Engineer: The target is a DUF2528 family protein from Gammaproteobacteria: MEIITEQDAFFLVALSASEESSLIELRWEFEKWDHNSIEVTTIIESLIKDGTILLSEREGESFNDYSVNDSLAIAVTWSKSESWNTILFLTEAGDQRWKSEDWGITTMRAKHLMFSNKGSVTHVQ

The starting nanobody, numbered sequentially along its chain, is: DVQLVESGGGLVQAGGSLRVSCAASGRRSSHLNMGWFRQAPGKEREFVAAIDWLFDDTYYADSVKGRFTISRDSAKNTVYLQMNSLKPEDTAVYYCAAARKFYIERVGEPGVYGYWGQGTQVTVSS

Here is the predicted structure of the unmutated complex.
């Protein structure tokens, strides 16, 4: 299992938010990589606190966005989550950051993380 | 919710050029992977071109490579398809499609796109 860096983990959380991944899909994404030396929960919390991402609850075809505090409280459960309806998303500020992006990894590394180990396919409807 | 609106279709002579546009609007529509499909009467919808939102990498069907160019204006949240050297067989309704997750090996599959426009007619006369 390939070892990832802290910068790789920041990118993977942001990528998951850009895709509006559910918490179960986020858990599966990190299960593809050796992240034992990384405090992924702290990374998720940092991105919520700095306004890059939030959580939202899918209810049918609509979404109810969580506050920062509620997002933080829910996010700590990410690594054991079975939820398909709780998703991450990029805020307006996060979208601007993502476009201007220096996540501390190369484009080649980003493509490797994004397109490697694509055995788990998830659909967002 | 996300809405996609195509424009710029019309009638053009063979060998001519036309540009179609797709404006995206709605909830978090600025980070969509965008593509174009087309459907001629009595035929299956077929892939034309796509652009991923993260890297702006472009993908084309073999039948349009070298003639069509997909591009994005992020400030306008709009994707363009520049169609040059048009042939009568390019006649179709052109559909804008979008997806949040990009499947590089399945970019030509309509089923991976969750959002669709209403289509714009392109007619190429001889």
């Amino acid at each position: 299992m390939e070892i990832i860096t802290e910068q790789d983990a920041f990118f993977l959380v942001a990528l998951s938010a850009s895709e509006e991944s559910s918490l179960i899909e986020l858990r599966w994404e990190f299960e593809k990589w050796d992240h034992n030396s990384i405090e992924v929960t702290t990374i998720i919390e940092s991105l919520i606190k700095d306004g890059t991402i939030l959580l939202s609850e899918r209810e049918g075809e609509s979404f109810n966005d969580y506050s920062v505090n509620d997002s933080l409280a829910i996010a700590v459960t990410w690594s054991k989550s079975e939820s398909w309806n709780t998703i991450l998303f990029l805020t307006e500020a996060g979208d601007q950051r993502w476009k201007s992006e220096d996540w501390g990894i190369t484009t080649m590394r980003a493509k490797h993380l994004m397109f490697s180990n694509k055995g788990s396919v998830t659909h967002v409807q | 919710d996300v809405q996609l609106v195509e424009s710029g279709g019309g009638l053009v002579q063979a060998g001519g050029s036309l540009r179609v546009s797709c404006a995206a609007s709605g909830r978090r529509s600025s980070h969509l992977n965008m593509g174009w499909f087309r459907q001629a009467p009595g035929k299956e919808r077929e892939f034309v071109a796509a652009i991923d939102w993260l890297f702006d990498d472009t993908y084309y069907a073999d039948s349009v490579k070298g003639r069509f160019t997909i591009s994005r204006d992020s400030a306008k949240n709009t994707v363009y398809l520049q169609m040059n050297s048009l042939k009568p067989e390019d006649t179709a309704v052109y559909y804008c499609a979008a997806a949040r997750k990009f499947y590089i090996e399945r970019v030509g599959e309509p089923g991976v796109y969750g959002y669709w426009g209403q289509g714009t007619q392109v007619t190429v006369s001889s």

Analyst: Every structure and binding outcome here is computed, not measured.

Engineer: The first variant changes the binder's histidine 31 to asparagine, phenylalanine 55 to tyrosine and aspartate 57 to lysine. On the target, His31 grazes Ser18, Leu90 and Asp95, Phe55 rests against Thr107, Ala110, Lys111 and Met114, and Asp57 forms a salt bridge with Lys111. Gain or loss for binding?

Analyst: A large predicted loss, with no reliable bound structure. Placing a positive charge beside the target's Lys111 is a plausible cause, though the three effects can't be separated.

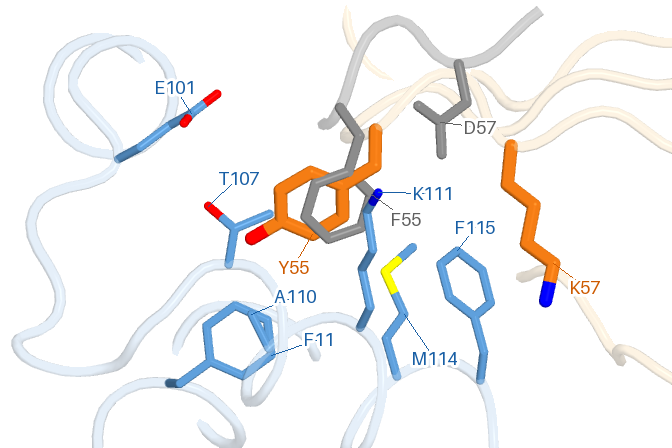
Phenylalanine 55 to tyrosine and aspartate 57 to lysine, with old side chains gray, new ones orange, and target residues, including Lys111 and Met114, blue. Dashes in these pictures mark polar contacts in a single prediction; some don't hold up in repeat predictions, and the text doesn't count them.

Engineer: How does changing only that salt-bridging residue, aspartate 57 to leucine, alter recognition?

Analyst: Predicted recognition worsens. Leu57 lies against the target's Phe115, which the binder's Phe102 leaves, and the binder's Tyr103 meets target Lys118. This packing apparently can't replace the charge pair.

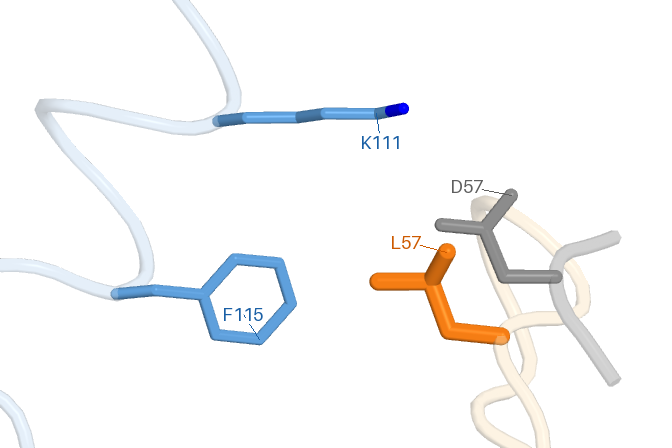
Aspartate 57 to leucine, with target Lys111 and Phe115.

Engineer: In CDR1, Arg28 lies against target Glu20, Phe89 and Leu90, pairing with Glu20's charge and hydrogen bonding to Leu90's backbone. Ser30 hydrogen bonds to target Asp95. True or false: arginine 28 to lysine with serine 30 to arginine would boost affinity.

Analyst: False; predicted affinity falls sharply, and no convincing complex emerges. Positive charge alone seems insufficient here, although either mutation could be responsible.

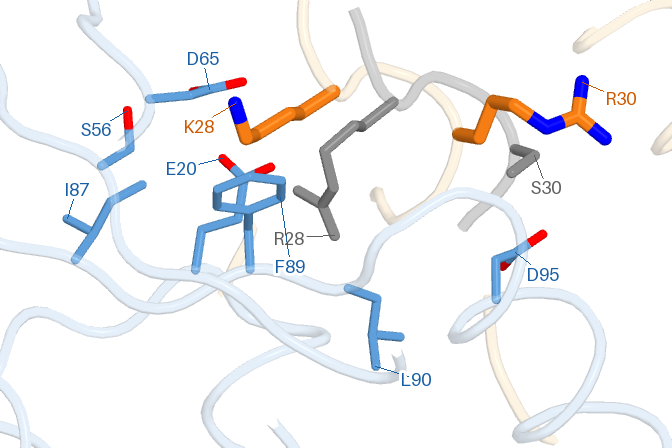
Arginine 28 to lysine and serine 30 to arginine, with target Glu20, Leu90 and Asp95.

Engineer: Where does arginine 28 to valine alone land relative to the parent, the best design so far?

Analyst: Far below it in the predictions, without a dependable placement on the target. Short, nonpolar valine probably can't replace arginine's polar contacts, particularly with target Glu20.

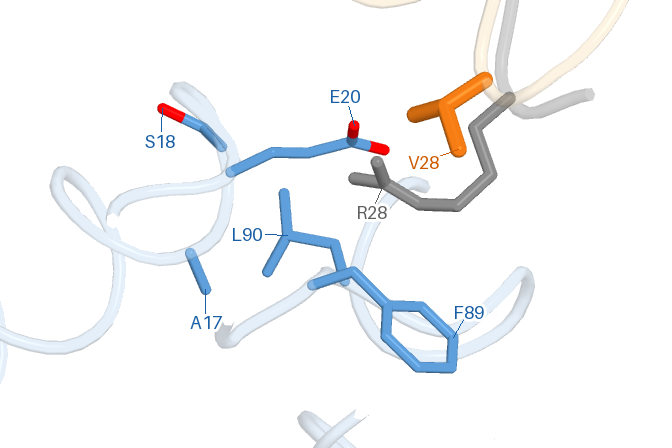
Arginine 28 to valine, with target Glu20, Phe89 and Leu90.

Engineer: The binder's Tyr103, in CDR3, has no consistent target contact. Would tyrosine 103 to arginine with arginine 28 to lysine be a gain or a loss?

Analyst: A predicted loss. Lys28 keeps the bond to the target's Leu90 backbone, but the binder's Arg27 takes over the pairing with Glu20. The binder shifts, and CDR2 loses contacts with target Ser18, Phe11 and Ala110. Arginine's broad, flat tip may help seat this parent.

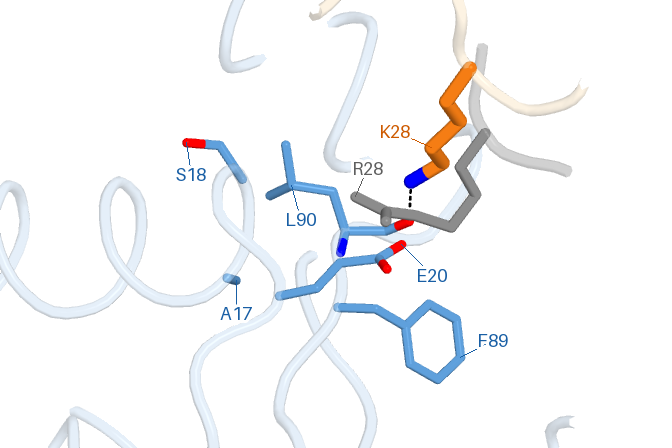
Arginine 28 to lysine, with target Ser18, Glu20 and Leu90.

Engineer: Next come serine 30 to arginine, arginine 100 to lysine and phenylalanine 102 to leucine. On the target, Ser30 bonds to Asp95, Arg100 lies along Glu19 and Glu20 and pairs with the latter, and Phe102 touches Phe115. How does recognition change?

Analyst: It is predicted to worsen, and the binder moves. Arg30 bonds to the target's Leu90 backbone instead, Lys100 keeps the salt bridge without the packing, and Leu102 has no steady partner. The lost packing may contribute.

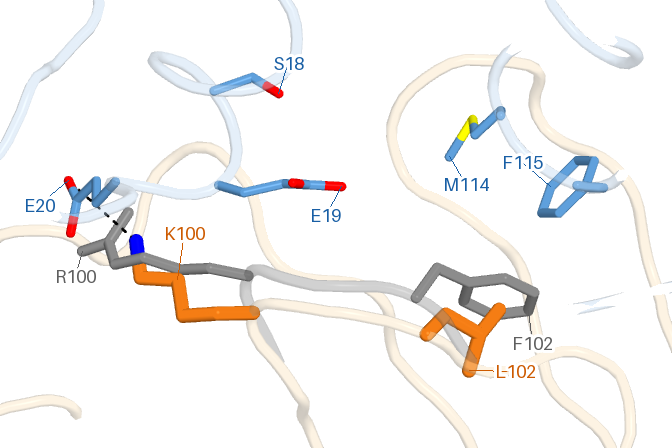
Arginine 100 to lysine and phenylalanine 102 to leucine, with target Glu19, Glu20 and Phe115.

Engineer: True or false: arginine 28 to alanine with phenylalanine 102 to isoleucine, at those contacts with target Glu20 and Phe115, would raise affinity.

Analyst: False; computed affinity drops steeply. There is no trustworthy complex to inspect, but shrinking side chains at two contact patches could weaken both.

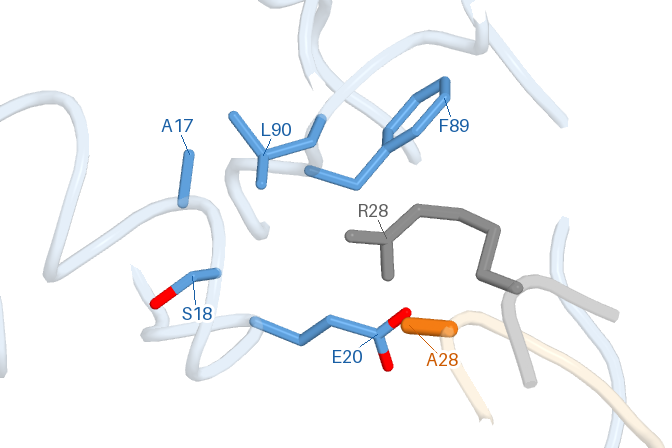
Arginine 28 to alanine, with target Glu20, Phe89 and Leu90.

Engineer: At the same positions, where does arginine 28 to lysine with phenylalanine 102 to glutamate land?

Analyst: Far below the parent, with no clear binding arrangement predicted. A carboxylate is probably a poor partner for the target's Phe115, though Lys28 may share the blame.

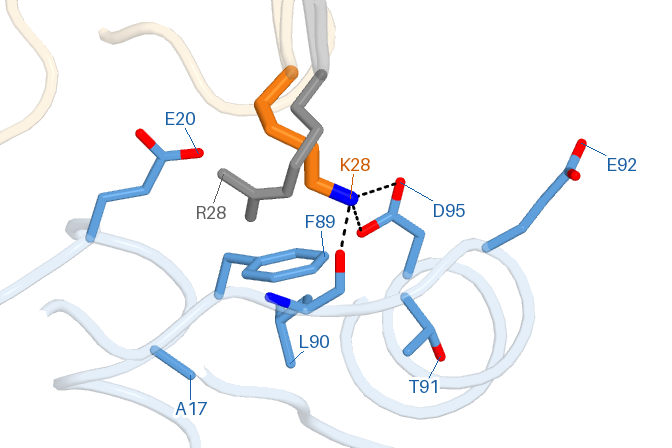
Arginine 28 to lysine, with target Glu20, Phe89 and Asp95.

Engineer: In CDR2, Trp53 rests against target Ser18, Trp98 and Lys99. Would tryptophan 53 to glutamate be a gain or a loss?

Analyst: A predicted gain, and this variant becomes the parent. Glu53 hydrogen bonds to target Trp98, while the binder's Arg27 and Arg28 gain salt bridges to Glu20 and Asp95, respectively. A smaller, polar residue may let CDR1 settle more favorably.

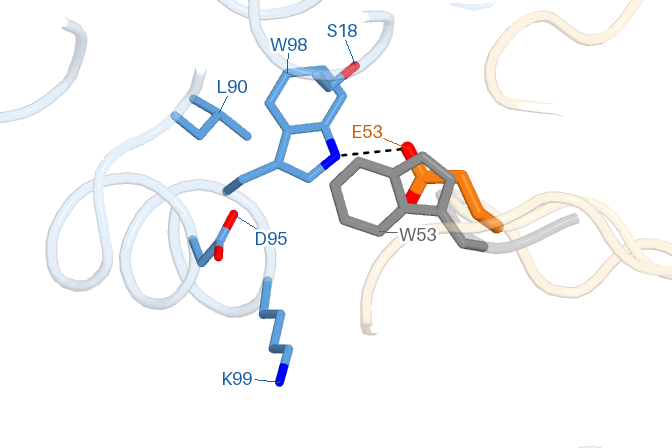
Tryptophan 53 to glutamate, with target Asp95, Trp98 and Lys99.

Engineer: So Arg28 now pairs with target Glu20 and Asp95, while Ile104 in CDR3 touches target Phe115. How does arginine 28 to asparagine with isoleucine 104 to glutamine alter recognition?

Analyst: Predicted recognition is about unchanged, so the parent stays. Asn28 touches and hydrogen bonds to Glu20, Gln104 still meets Phe115, and the binder's Ser30 regains a bond to Asp95. Arginine is replaceable in this setting, perhaps because a polar link to Glu20 survives.

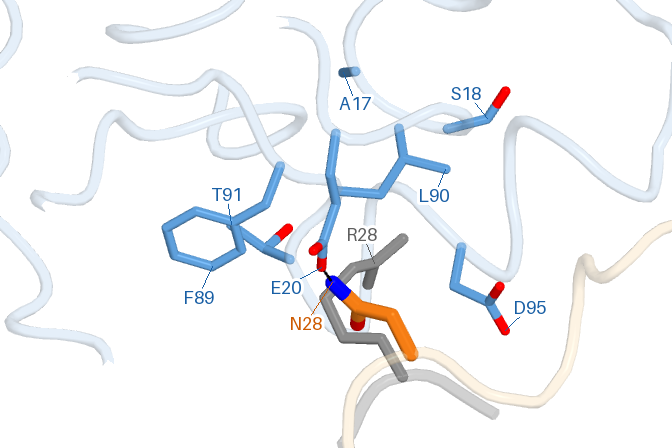
Arginine 28 to asparagine, with target Glu20 and Asp95.

Engineer: Consider phenylalanine 102 to proline, glutamate 105 to aspartate and glycine 111 to serine. Of these CDR3 residues, only Phe102 steadily touches the target, at Phe115. True or false: affinity would rise.

Analyst: False; modelled affinity falls a long way. Pro102 meets target Met114 and Phe115, Asp105 brushes Thr122, Ser111 has no stable partner, and the binder's Leu54 also reaches Met114. These contacts don't explain the drop; proline may constrain the loop unfavorably.

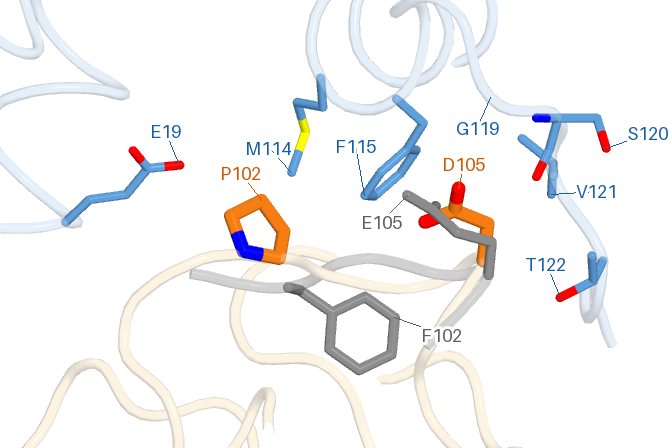
Phenylalanine 102 to proline and glutamate 105 to aspartate, with target Met114, Phe115 and Thr122.

Engineer: Beside Arg28, the binder's Arg27 pairs with target Glu20 and Asp65 and leans on Phe63. Its Leu54 touches target Phe11 and Trp98. Where do arginine 27 to serine, arginine 28 to glycine and leucine 54 to glutamine land together?

Analyst: Far below the parent, with no credible complex predicted. Removing both arginines from an acidic patch is a likely cost, and glutamine may suit the aromatic surface poorly.

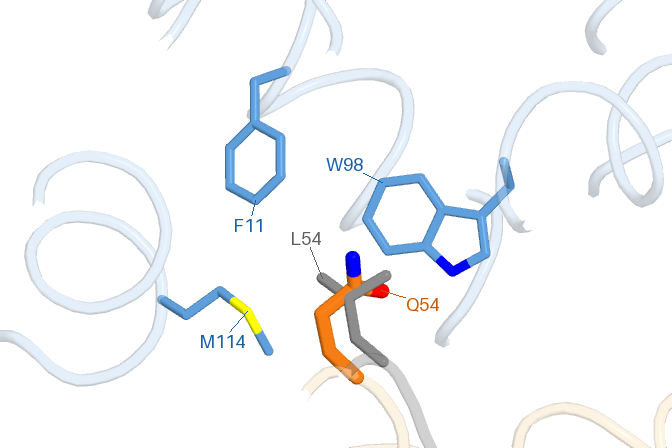
Leucine 54 to glutamine, with target Phe11, Trp98 and Met114.

Engineer: The binder's Lys101 lies against target Glu19 and forms a salt bridge with Glu25. Is lysine 101 to glutamate a gain or a loss?

Analyst: A large predicted loss. The glutamate still touches Glu19 but brings negative charge close to both target acids, so repulsion is the likely reason. The binder's Arg28 also loses its bridge to Asp95.

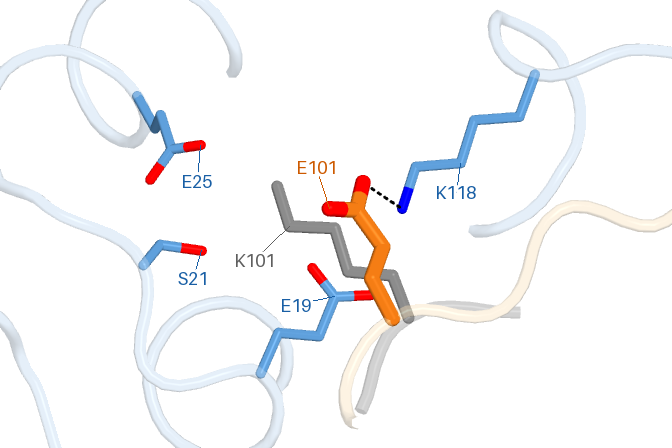
Lysine 101 to glutamate, with target Glu19 and Glu25.

Engineer: In this parent, His31 sits against target Asp95, Trp98 and Lys99, and Phe55 against target Thr107, Lys111 and Met114. How does histidine 31 to asparagine with phenylalanine 55 to tryptophan alter recognition?

Analyst: Predicted recognition improves, and both mutations carry forward. Asn31 hydrogen bonds to Asp95. Trp55 keeps phenylalanine's partners and adds target Ala110, Phe115 and Glu101, hydrogen bonding to the last, although the binder's Leu54 leaves Phe11. The larger ring may cover this helical surface better, but neither mutation is tested alone.

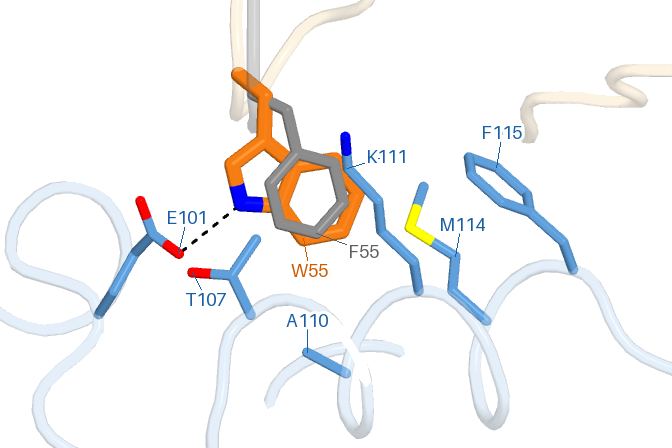
Phenylalanine 55 to tryptophan, with target Glu101, Lys111, Met114 and Phe115.

Engineer: Leu54 now touches target Trp98 and Glu101. True or false: leucine 54 to isoleucine, with asparagine 31 to glycine at that Asp95 contact, would boost affinity.

Analyst: False; expected affinity goes down. Ile54 keeps Trp98 and trades Glu101 for target Met114, while Gly31 makes no lasting contact. The missing hydrogen bond or isoleucine's different branching could be responsible.

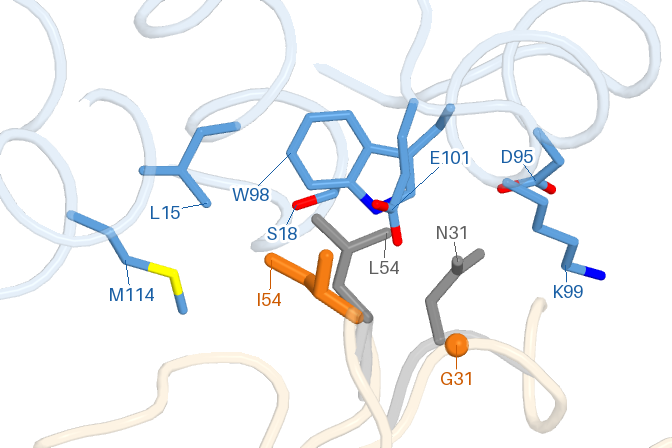
Leucine 54 to isoleucine and asparagine 31 to glycine, with target Asp95, Trp98 and Met114.

Engineer: The binder's Asp57 still pairs with target Lys111. Where does aspartate 57 to tyrosine with leucine 54 to isoleucine land?

Analyst: The prediction puts it far below the parent. The binder shifts, Ile54 again meets target Trp98 and Met114, and Tyr57 lies against target Phe115 and Lys111, hydrogen bonding to the lysine. Neutral contacts again seem a poor substitute for the salt bridge, though Ile54 may contribute.

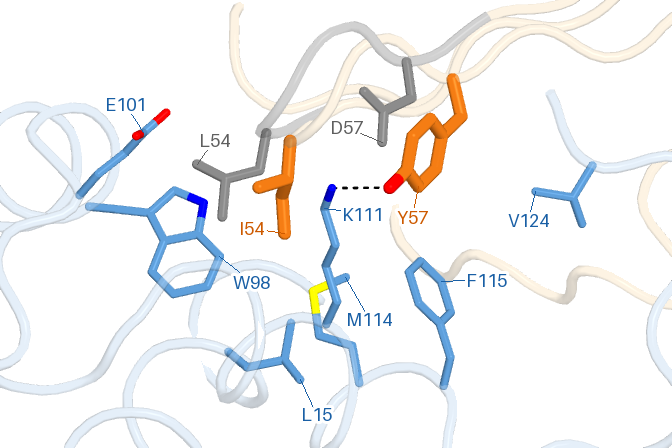
Leucine 54 to isoleucine and aspartate 57 to tyrosine, with target Trp98, Lys111 and Phe115.

Engineer: In CDR3, Ala99 and Gly111 have no steady partners, and Arg106 skims target Gly119 and Val121. Would alanine 99 to glycine, arginine 106 to valine and glycine 111 to arginine be a gain or a loss?

Analyst: A predicted gain, making this the parent. Gly99 still lacks a partner, Val106 grazes target Val121, and Arg111 brushes target Val121 and Val124. The benefit may be indirect: the binder's Tyr103 now bonds to the target's His123 backbone, and binder Val112 rests on Val121. This comes despite binder Asp1 nearing the like-charged target Glu61, and no single mutation can take the credit.

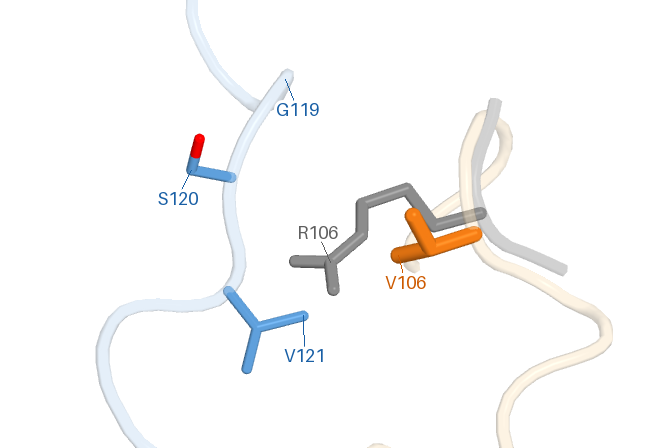
Arginine 106 to valine, with target Gly119, Ser120 and Val121.

Engineer: Which design is best overall?

Analyst: That one, predicted to bind far better than the start. It carries Asn31, Glu53, Trp55, Gly99, Val106 and Arg111: DVQLVESGGGLVQAGGSLRVSCAASGRRSSNLNMGWFRQAPGKEREFVAAIDELWDDTYYADSVKGRFTISRDSAKNTVYLQMNSLKPEDTAVYYCAAGRKFYIEVVGEPRVYGYWGQGTQVTVSS

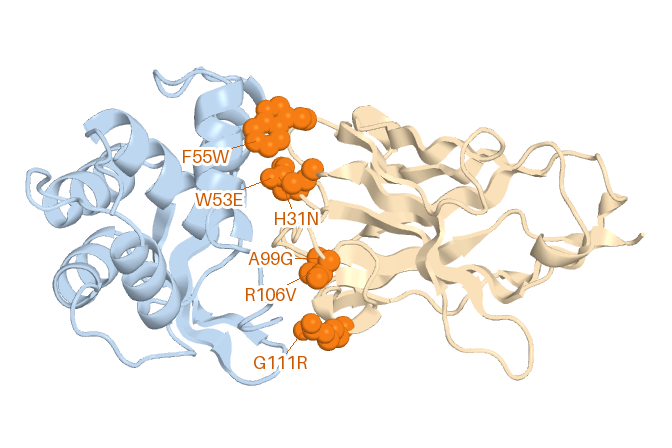
The final complex, with the target pale blue, the binder pale orange and side chains that differ from the start as orange spheres.

Engineer: What does this target want from a binder?

Analyst: The predictions favor matched charges. Positive residues at binder positions 27, 28, 100 and 101 face the target's Glu19, Glu20, Glu25, Asp65 and Asp95, while an acid at 57 meets target Lys111. Asparagine is tolerated at 28 in one combination.

They also favor glutamate over tryptophan at binder position 53, bonding to target Trp98, and Asn31 together with Trp55, which supply a bond to target Asp95 and a broad ring against the helix around target Met114. Hydrophobic contacts complete the interface: binder Leu54 on target Trp98, binder Phe102 and Ile104 on target Phe115, and binder Tyr103 and Val112 on target Val121.

In the binder, the predictions argue most directly against an acid at 101, leucine at 57 and valine at 28. Replacing Leu54 or Phe102 also fares poorly, though that evidence comes only from combined mutations.